Interviewer: The target is human Neuralized-like protein 4 (NEURL4): TLEFLENHGKNILLSNGNRTATRVASYNQGIVVINQPLVPQLLVQVRIDFLNRQWTSSLVLGVITCAPERLNFPASACALKRAAWLLRGRGVFHNGLKICEKFGPNLDTCPEGTILGLRLDSSGGLHLHVNGVDQGVAVPDVPQPCHALVDLYGQCEQVTIVNP

The starting minibinder is: SDALRLFFEARRIIYEGGDPEEALKKAKEAFELFIKEGNLEFAAFTAVVIVELLKKLGKDPEEIKKWIEIAIELAEKAGNKLLVRIARKLEKE

This is the structural model for those sequences.
């Protein structure tokens, strides 16, 4: 069963059988990681449950390729300088460097109820899904194993893992 | 869950400048459900929200003190140090 790992950002509370993550303080320290690595037949989906629009930036979505159980997370996913491939706003980032200016929708404007999905294709390409619609390959060749990551940053205060 | 839904309905009312009495009612309902579910962390955090609403509404200081004590006790029972610090900050204003 897909769950968020107990190793997570300092400002996160887990609930609903560790399938719901809530940021209860500040705007950061909200990194959570899915407990199972991505495989081609696995679609990991999270629903944006609650947004606080006083912030301008919102959640970051992506993957890490290092072992997540004992990783020390920085205050935000964008500070990950190793083993990270991230979707932020409209951009794609690798280890803190923007590698694509515009891919898919602007995550900073996704409303509550949006379901965001990640999966690997058979070639190792990372796909973003938005409300069930495949947005294409965000990252063409992600090393495996990798784990899905969500940073409940800024606007995003709660997400829940949902089944496809 | 119903508890989480009520909790976030109360938070929405607060953020949007809605009626704090309505938010308080929903927060108290969420609190009762979190207790019933054994979710001590969210019960503690909901108690924090209740304290903030009671202060905003100018309610009886003794009621406010009682809810602060509830928040601290539940946070300690849950073993959540972040929530203990949040709740104890309410004592200091």

Every structure and effect here comes from a computer prediction of the interface, not from measurement.

How does Phe8Met alter the way the binder recognises the target?

Designer: Predicted recognition is about the same, so the parent sequence stays. Like phenylalanine, methionine rests against target Phe50 and Gln158, suggesting that a flexible hydrophobic chain can replace the ring at this spot on helix 1.

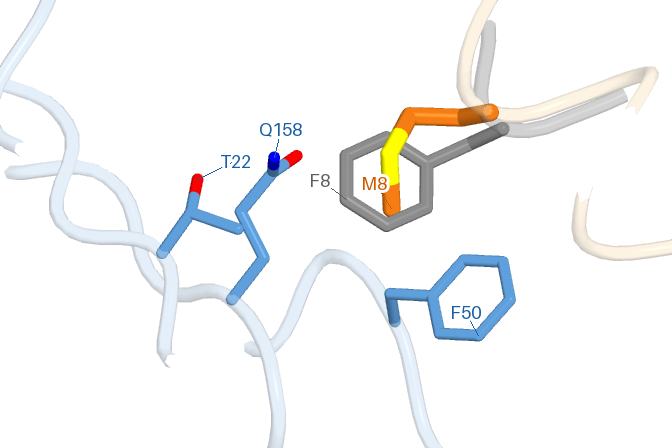
Phe8Met near target Thr22, Phe50 and Gln158, with the old side chain gray, the new one orange and target residues blue. Each close-up shows one of several predicted models, with close polar atoms joined by dashes; a bond that most other predictions lack is treated as absent in the text.

Interviewer: True or false: the Tyr15Leu mutant binds less tightly than the parent sequence.

Designer: False; it is predicted to bind slightly more tightly, and becomes the parent sequence. This helix 1 position loses its hydrogen bonds to target Asn52 and Glu157 but still lies against Phe50 and Asn52. Packing seems to matter more here than those bonds.

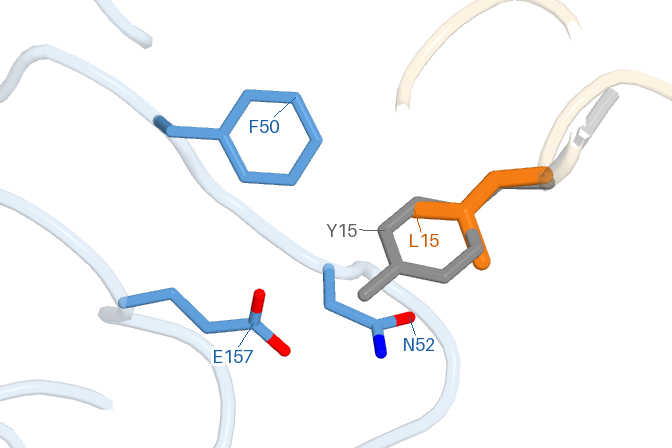
Tyr15Leu beside target Phe50, Asn52 and Glu157.

Interviewer: Tell me what Leu15Glu+Leu83Phe does to affinity.

Designer: It lowers predicted affinity sharply, and is dropped. Binder Leu15 meets target Phe50 and Asn52, while Leu83 on helix 5 meets target Leu13. The mutant has no reliable placement, so the new charge, the larger ring or both could be responsible.

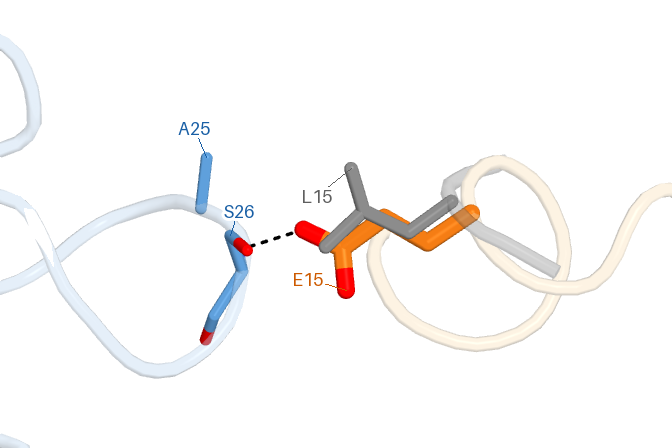
Leu15Glu with target Ala25 and Ser26.

Interviewer: How does Leu15Glu+Glu41Thr alter recognition?

Designer: Predicted recognition worsens greatly, and neither edit is kept. Besides making position 15 charged, this shortens a helix 3 side chain that leans on target Leu13. The resulting complex is too uncertain to read contacts from.

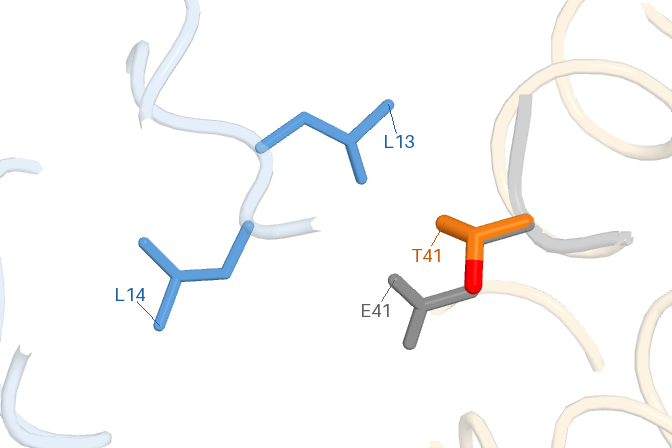
Glu41Thr with target Leu13 and Leu14.

Interviewer: True or false: Leu4Tyr+Leu15Tyr+Arg85Glu weakens binding.

Designer: False; modelled binding is roughly equal, so the parent sequence stands. On helix 1, position 4 trades contact with target Thr20 for packing and a hydrogen bond at Ser15. Binder Tyr15 hydrogen-bonds to target Glu157, but binder Phe8 and Arg12 leave target Phe50, so gains and losses may cancel. Position 85 on helix 5 makes no lasting contact either way.

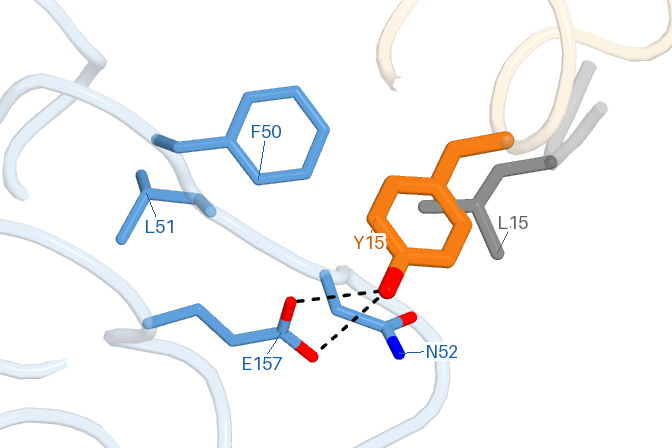
Leu15Tyr near target Phe50, Leu51, Asn52 and Glu157.

Interviewer: What does Leu15Glu+Thr46Ala+Val48Ala do to affinity?

Designer: Computed affinity falls steeply, and the mutant is discarded. No dependable binding arrangement emerges. Binder Thr46 and Val48 have no steady contact with the target in the parent sequence, so trimming them might disturb the support of helix 3, though losing Leu15 is also a suspect.

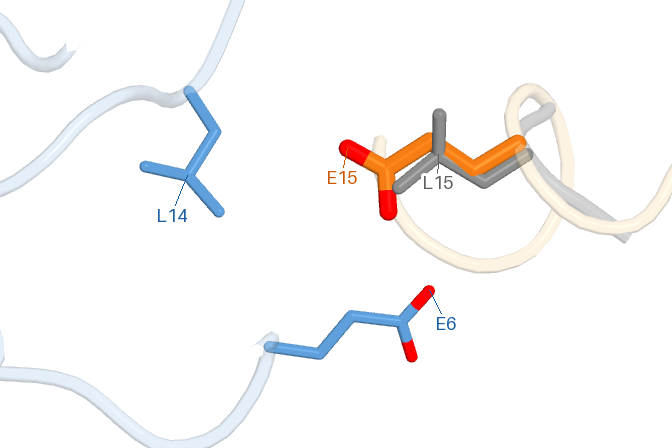
Leu15Glu with target Glu6 and Leu14.

Interviewer: How does Leu15Glu+Phe45Leu change recognition?

Designer: It is predicted to be far worse, so the parent sequence stays. Binder Phe45, on helix 3, covers target Val24. Leucine may fill that hydrophobic space less well, but there is no trustworthy complex to show it, and Leu15Glu is again involved.

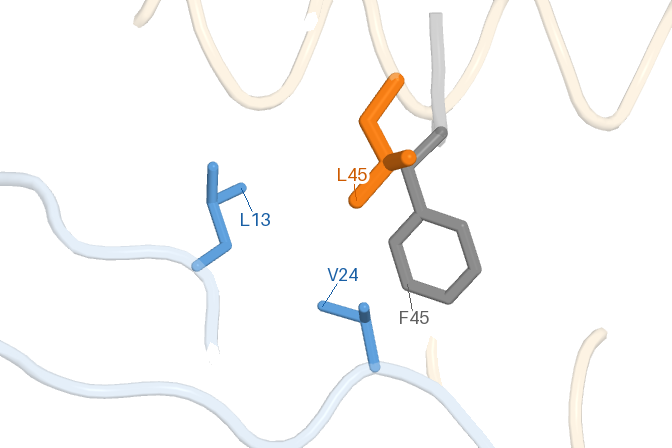
Phe45Leu with target Leu13 and Val24.

Interviewer: True or false: Leu15Glu+Phe45Tyr binds less tightly than the parent sequence.

Designer: False; predicted binding is tighter, and both edits carry forward. The binder shifts, with its Tyr45 reaching target Leu13 as well as Val24, and its Glu15 hydrogen-bonding to the backbone of target Ser26. Binder Phe7 gains contact with target Val24, and binder Phe8 moves from target Gln158 to Glu157. Binder Arg11 gives up target Phe50 and a salt bridge to Glu157 for a hydrogen bond to the Val24 backbone. Only position 45 differs from the previous mutant, so tyrosine appears to support this arrangement where leucine cannot.

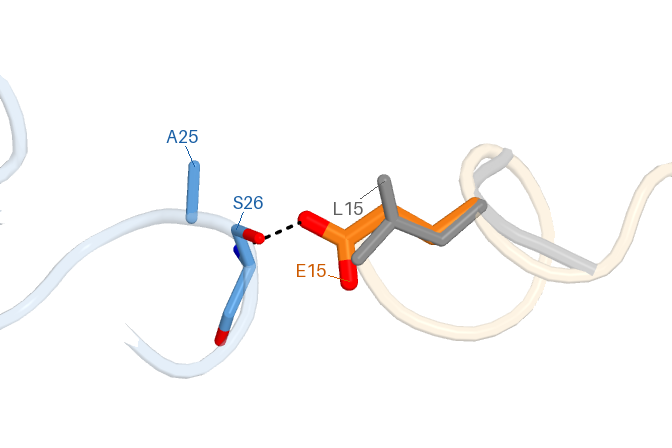
Leu15Glu alongside target Ala25 and Ser26.

Interviewer: Tell me what Arg12Tyr+Tyr45Phe does to affinity.

Designer: It greatly lowers expected affinity, and is dropped. In the parent sequence, Arg12 on helix 1 lies against target Asn52 and forms a salt bridge with Glu157. The mutant, which cannot be placed with confidence, lacks both that positive charge and the hydroxyl at position 45. Either loss could matter.

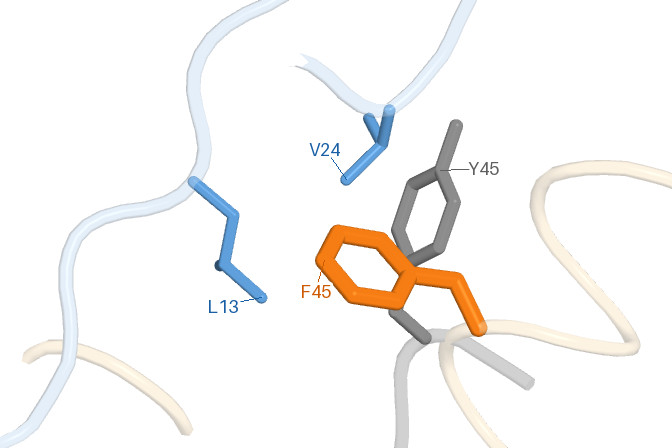
Tyr45Phe with target Leu13 and Val24.

Interviewer: How does Tyr45Trp alone alter recognition?

Designer: Modelled recognition worsens severely, so binder Tyr45 stays. Tyrosine fits against target Leu13 and Val24, whereas tryptophan yields no convincing complex. Its double ring may be too bulky or poorly shaped for that patch.

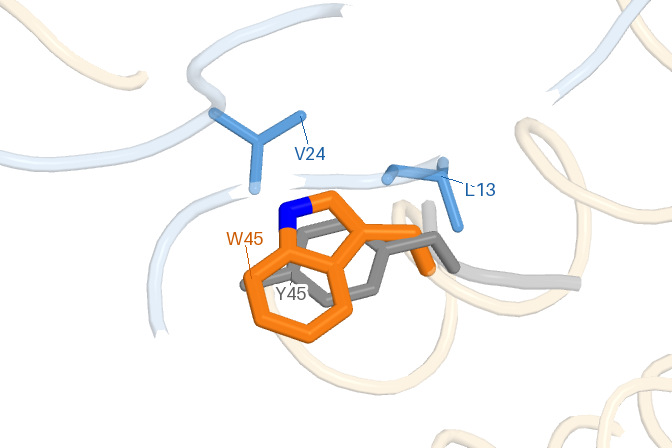
Tyr45Trp with target Leu13 and Val24.

Interviewer: True or false: Arg11Gln+Tyr45Phe loosens binding.

Designer: True, by a wide predicted margin, and neither edit is kept. Binder Arg11 hydrogen-bonds to the backbone of target Val24, which the shorter glutamine might not reach. The mutant's position is uncertain, however, and removing the hydroxyl of binder Tyr45 could also be the cause.

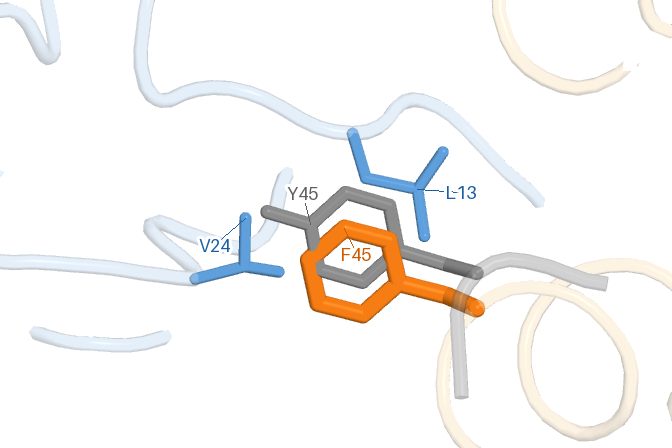
Tyr45Phe shown with target Leu13 and Val24.

Interviewer: What does Leu4Tyr+Tyr45Phe do to affinity?

Designer: It raises predicted affinity, giving a new parent sequence. Where binder Leu4 touches target Phe50, tyrosine also reaches Gln158 and hydrogen-bonds to Ser15. Binder Phe45 still covers target Leu13 and Val24. Binder Arg11 gains packing against target Val24 and a hydrogen bond to the Arg23 backbone, despite approaching that residue's positive charge, while binder Glu15 loses its bond to target Ser26. The hydroxyl at position 45 is thus dispensable here, perhaps because position 4 supplies another anchor.

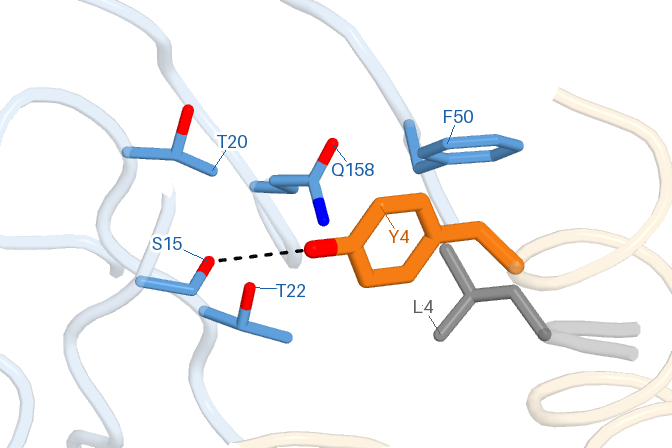
Leu4Tyr with target Ser15, Thr20, Thr22, Phe50 and Gln158.

Interviewer: How does Tyr4Leu+Glu15Gln affect recognition?

Designer: Predicted recognition is far worse, and the mutant is set aside. The binder shifts, and its Leu4 only grazes target Ser15 and Asn16. Binder Gln15 settles against target Phe50 and Asn52, hydrogen-bonding to Asn52 and the Leu51 backbone. Binder Phe8 exchanges target Thr22 and Glu157 for Asp49 and Gln158, and binder Arg11 loses its bond to target Arg23. The new contacts apparently fail to repay the lost ones.

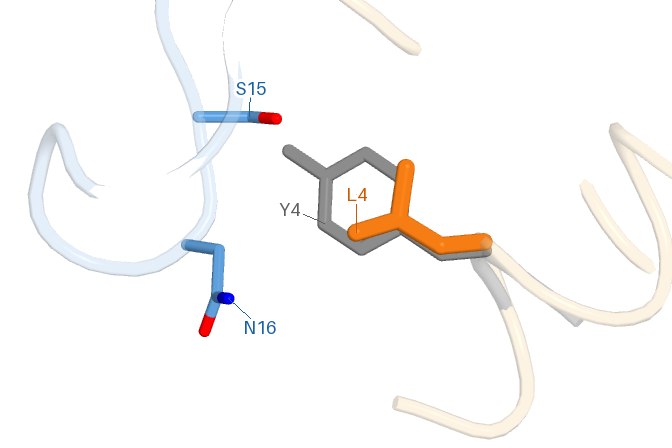
Tyr4Leu with target Ser15 and Asn16.

Interviewer: True or false: Tyr4Leu+Asn39Asp binds less tightly than the parent sequence.

Designer: True; computed binding is much weaker, so both edits go. Asn39, in a binder loop, only brushes target Ser15, whereas binder Tyr4 engages target Ser15, Phe50 and Gln158. Losing the ring seems the likelier cause, but without a reliable complex the added charge cannot be excluded.

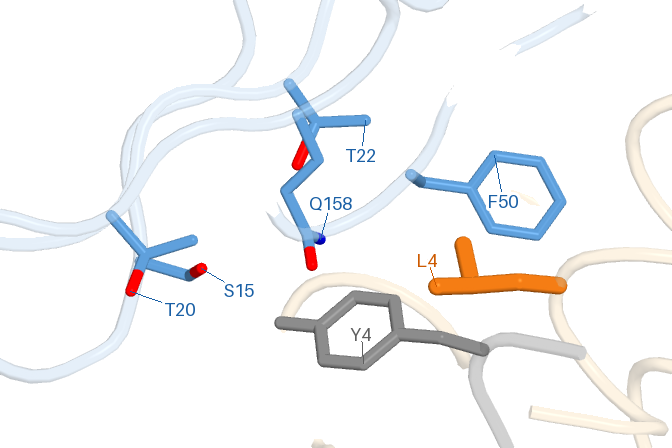
Tyr4Leu with target Ser15, Thr20, Thr22, Phe50 and Gln158.

Interviewer: Tell me what Tyr4Phe+Val48Ile+Leu82Trp+Ile86Leu does to affinity.

Designer: It raises predicted affinity greatly, and all four edits enter the parent sequence. Binder Phe4 stays against target Phe50 and Gln158 without the hydrogen bond to Ser15. On helix 5, Trp82 reaches target Leu13, where leucine had no steady contact, and binder Glu41 joins it. Positions 48 and 86 remain off the interface but might adjust the binder's own packing. Fuller burial of target Leu13 is a plausible explanation, though no single edit can be credited.

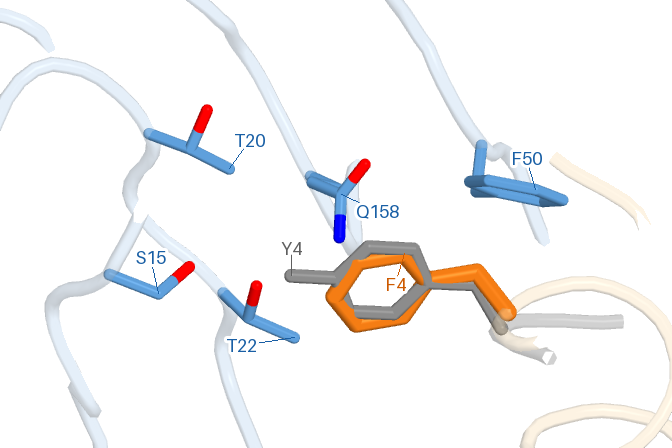
Tyr4Phe with target Ser15, Thr20, Thr22, Phe50 and Gln158.

Interviewer: How does Glu41Asn+Ile48Val+Arg85Glu alter recognition?

Designer: It is essentially unchanged in the prediction, so the parent sequence stays. Binder Glu41 rests on target Leu13 and Ser15; asparagine keeps the Leu13 contact and hydrogen-bonds to the Leu14 backbone. That may offset binder Phe4 leaving target Gln158 and binder Trp82 leaving target Leu13. Positions 48 and 85 make no lasting contact before or after.

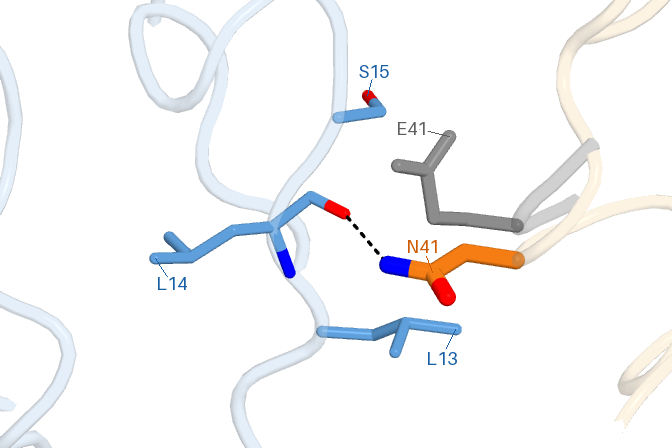
Glu41Asn near target Leu13, Leu14 and Ser15.

Interviewer: True or false: Phe8Met+Arg11Tyr weakens binding.

Designer: True; predicted binding is far weaker, and the mutant is dropped. It has no dependable placement. In the parent sequence, binder Phe8 contacts target Thr22, Phe50 and Glu157, while binder Arg11 hydrogen-bonds to the backbones of target Arg23 and Ser26 and pairs with Glu157. Tyrosine probably cannot reproduce that charged network. Phe8Met is neutral in the starting design, but the binder now sits differently, so it may contribute too.

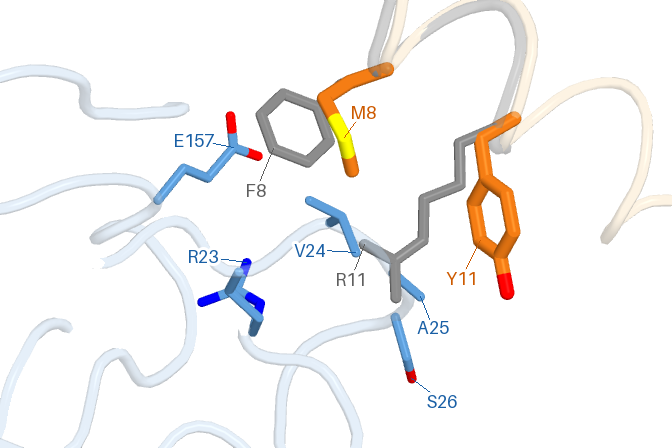
Arg11Tyr and Phe8Met with target Arg23, Val24, Ala25, Ser26 and Glu157.

Interviewer: Which design comes out best overall?

Designer: The one carrying Leu4Phe+Tyr15Glu+Val48Ile+Leu82Trp+Ile86Leu relative to the start. It is predicted to bind far better, with a confidently modelled interface. Its sequence is: SDAFRLFFEARRIIEEGGDPEEALKKAKEAFELFIKEGNLEFAAFTAIVIVELLKKLGKDPEEIKKWIEIAIELAEKAGNKWLVRLARKLEKE

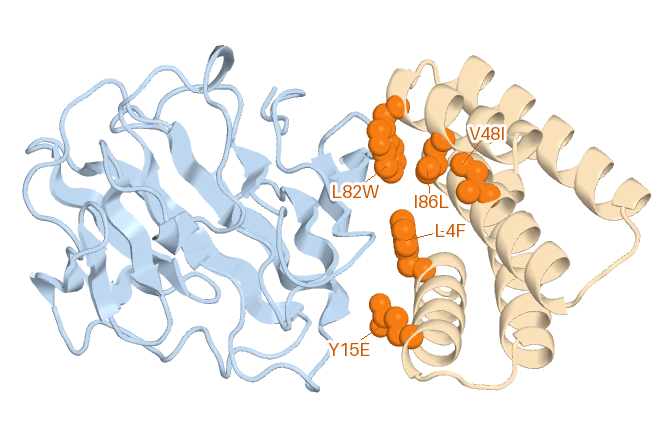
The whole final complex, with the target pale blue, the binder pale orange and side chains that differ from the start as orange spheres.

Interviewer: What does this target want from a binder?

Designer: The predictions favor hydrophobic cover over two patches. Target Phe50 and its neighbours take rings at binder positions 4 and 8. Target Leu13 and Val24 take binder Phe42 and Phe45, with binder Glu41, Trp82 and Leu83 also surrounding that leucine. The favored design keeps arginines at positions 11 and 12 to pair with target Glu157, the first also bonding to the target's backbone, though neither is tested alone.

Position 15 depends on its setting. Leucine suits the original arrangement, while glutamate succeeds only alongside binder Tyr45 or a ring at position 4. It ends up near the like charge of target Glu157, so it looks tolerated rather than essential.

The predictions argue against tryptophan at position 45. Less certainly, because the edits come in combination, they also disfavor leucine there, replacing either arginine, and giving up the ring at position 4 while position 45 is phenylalanine.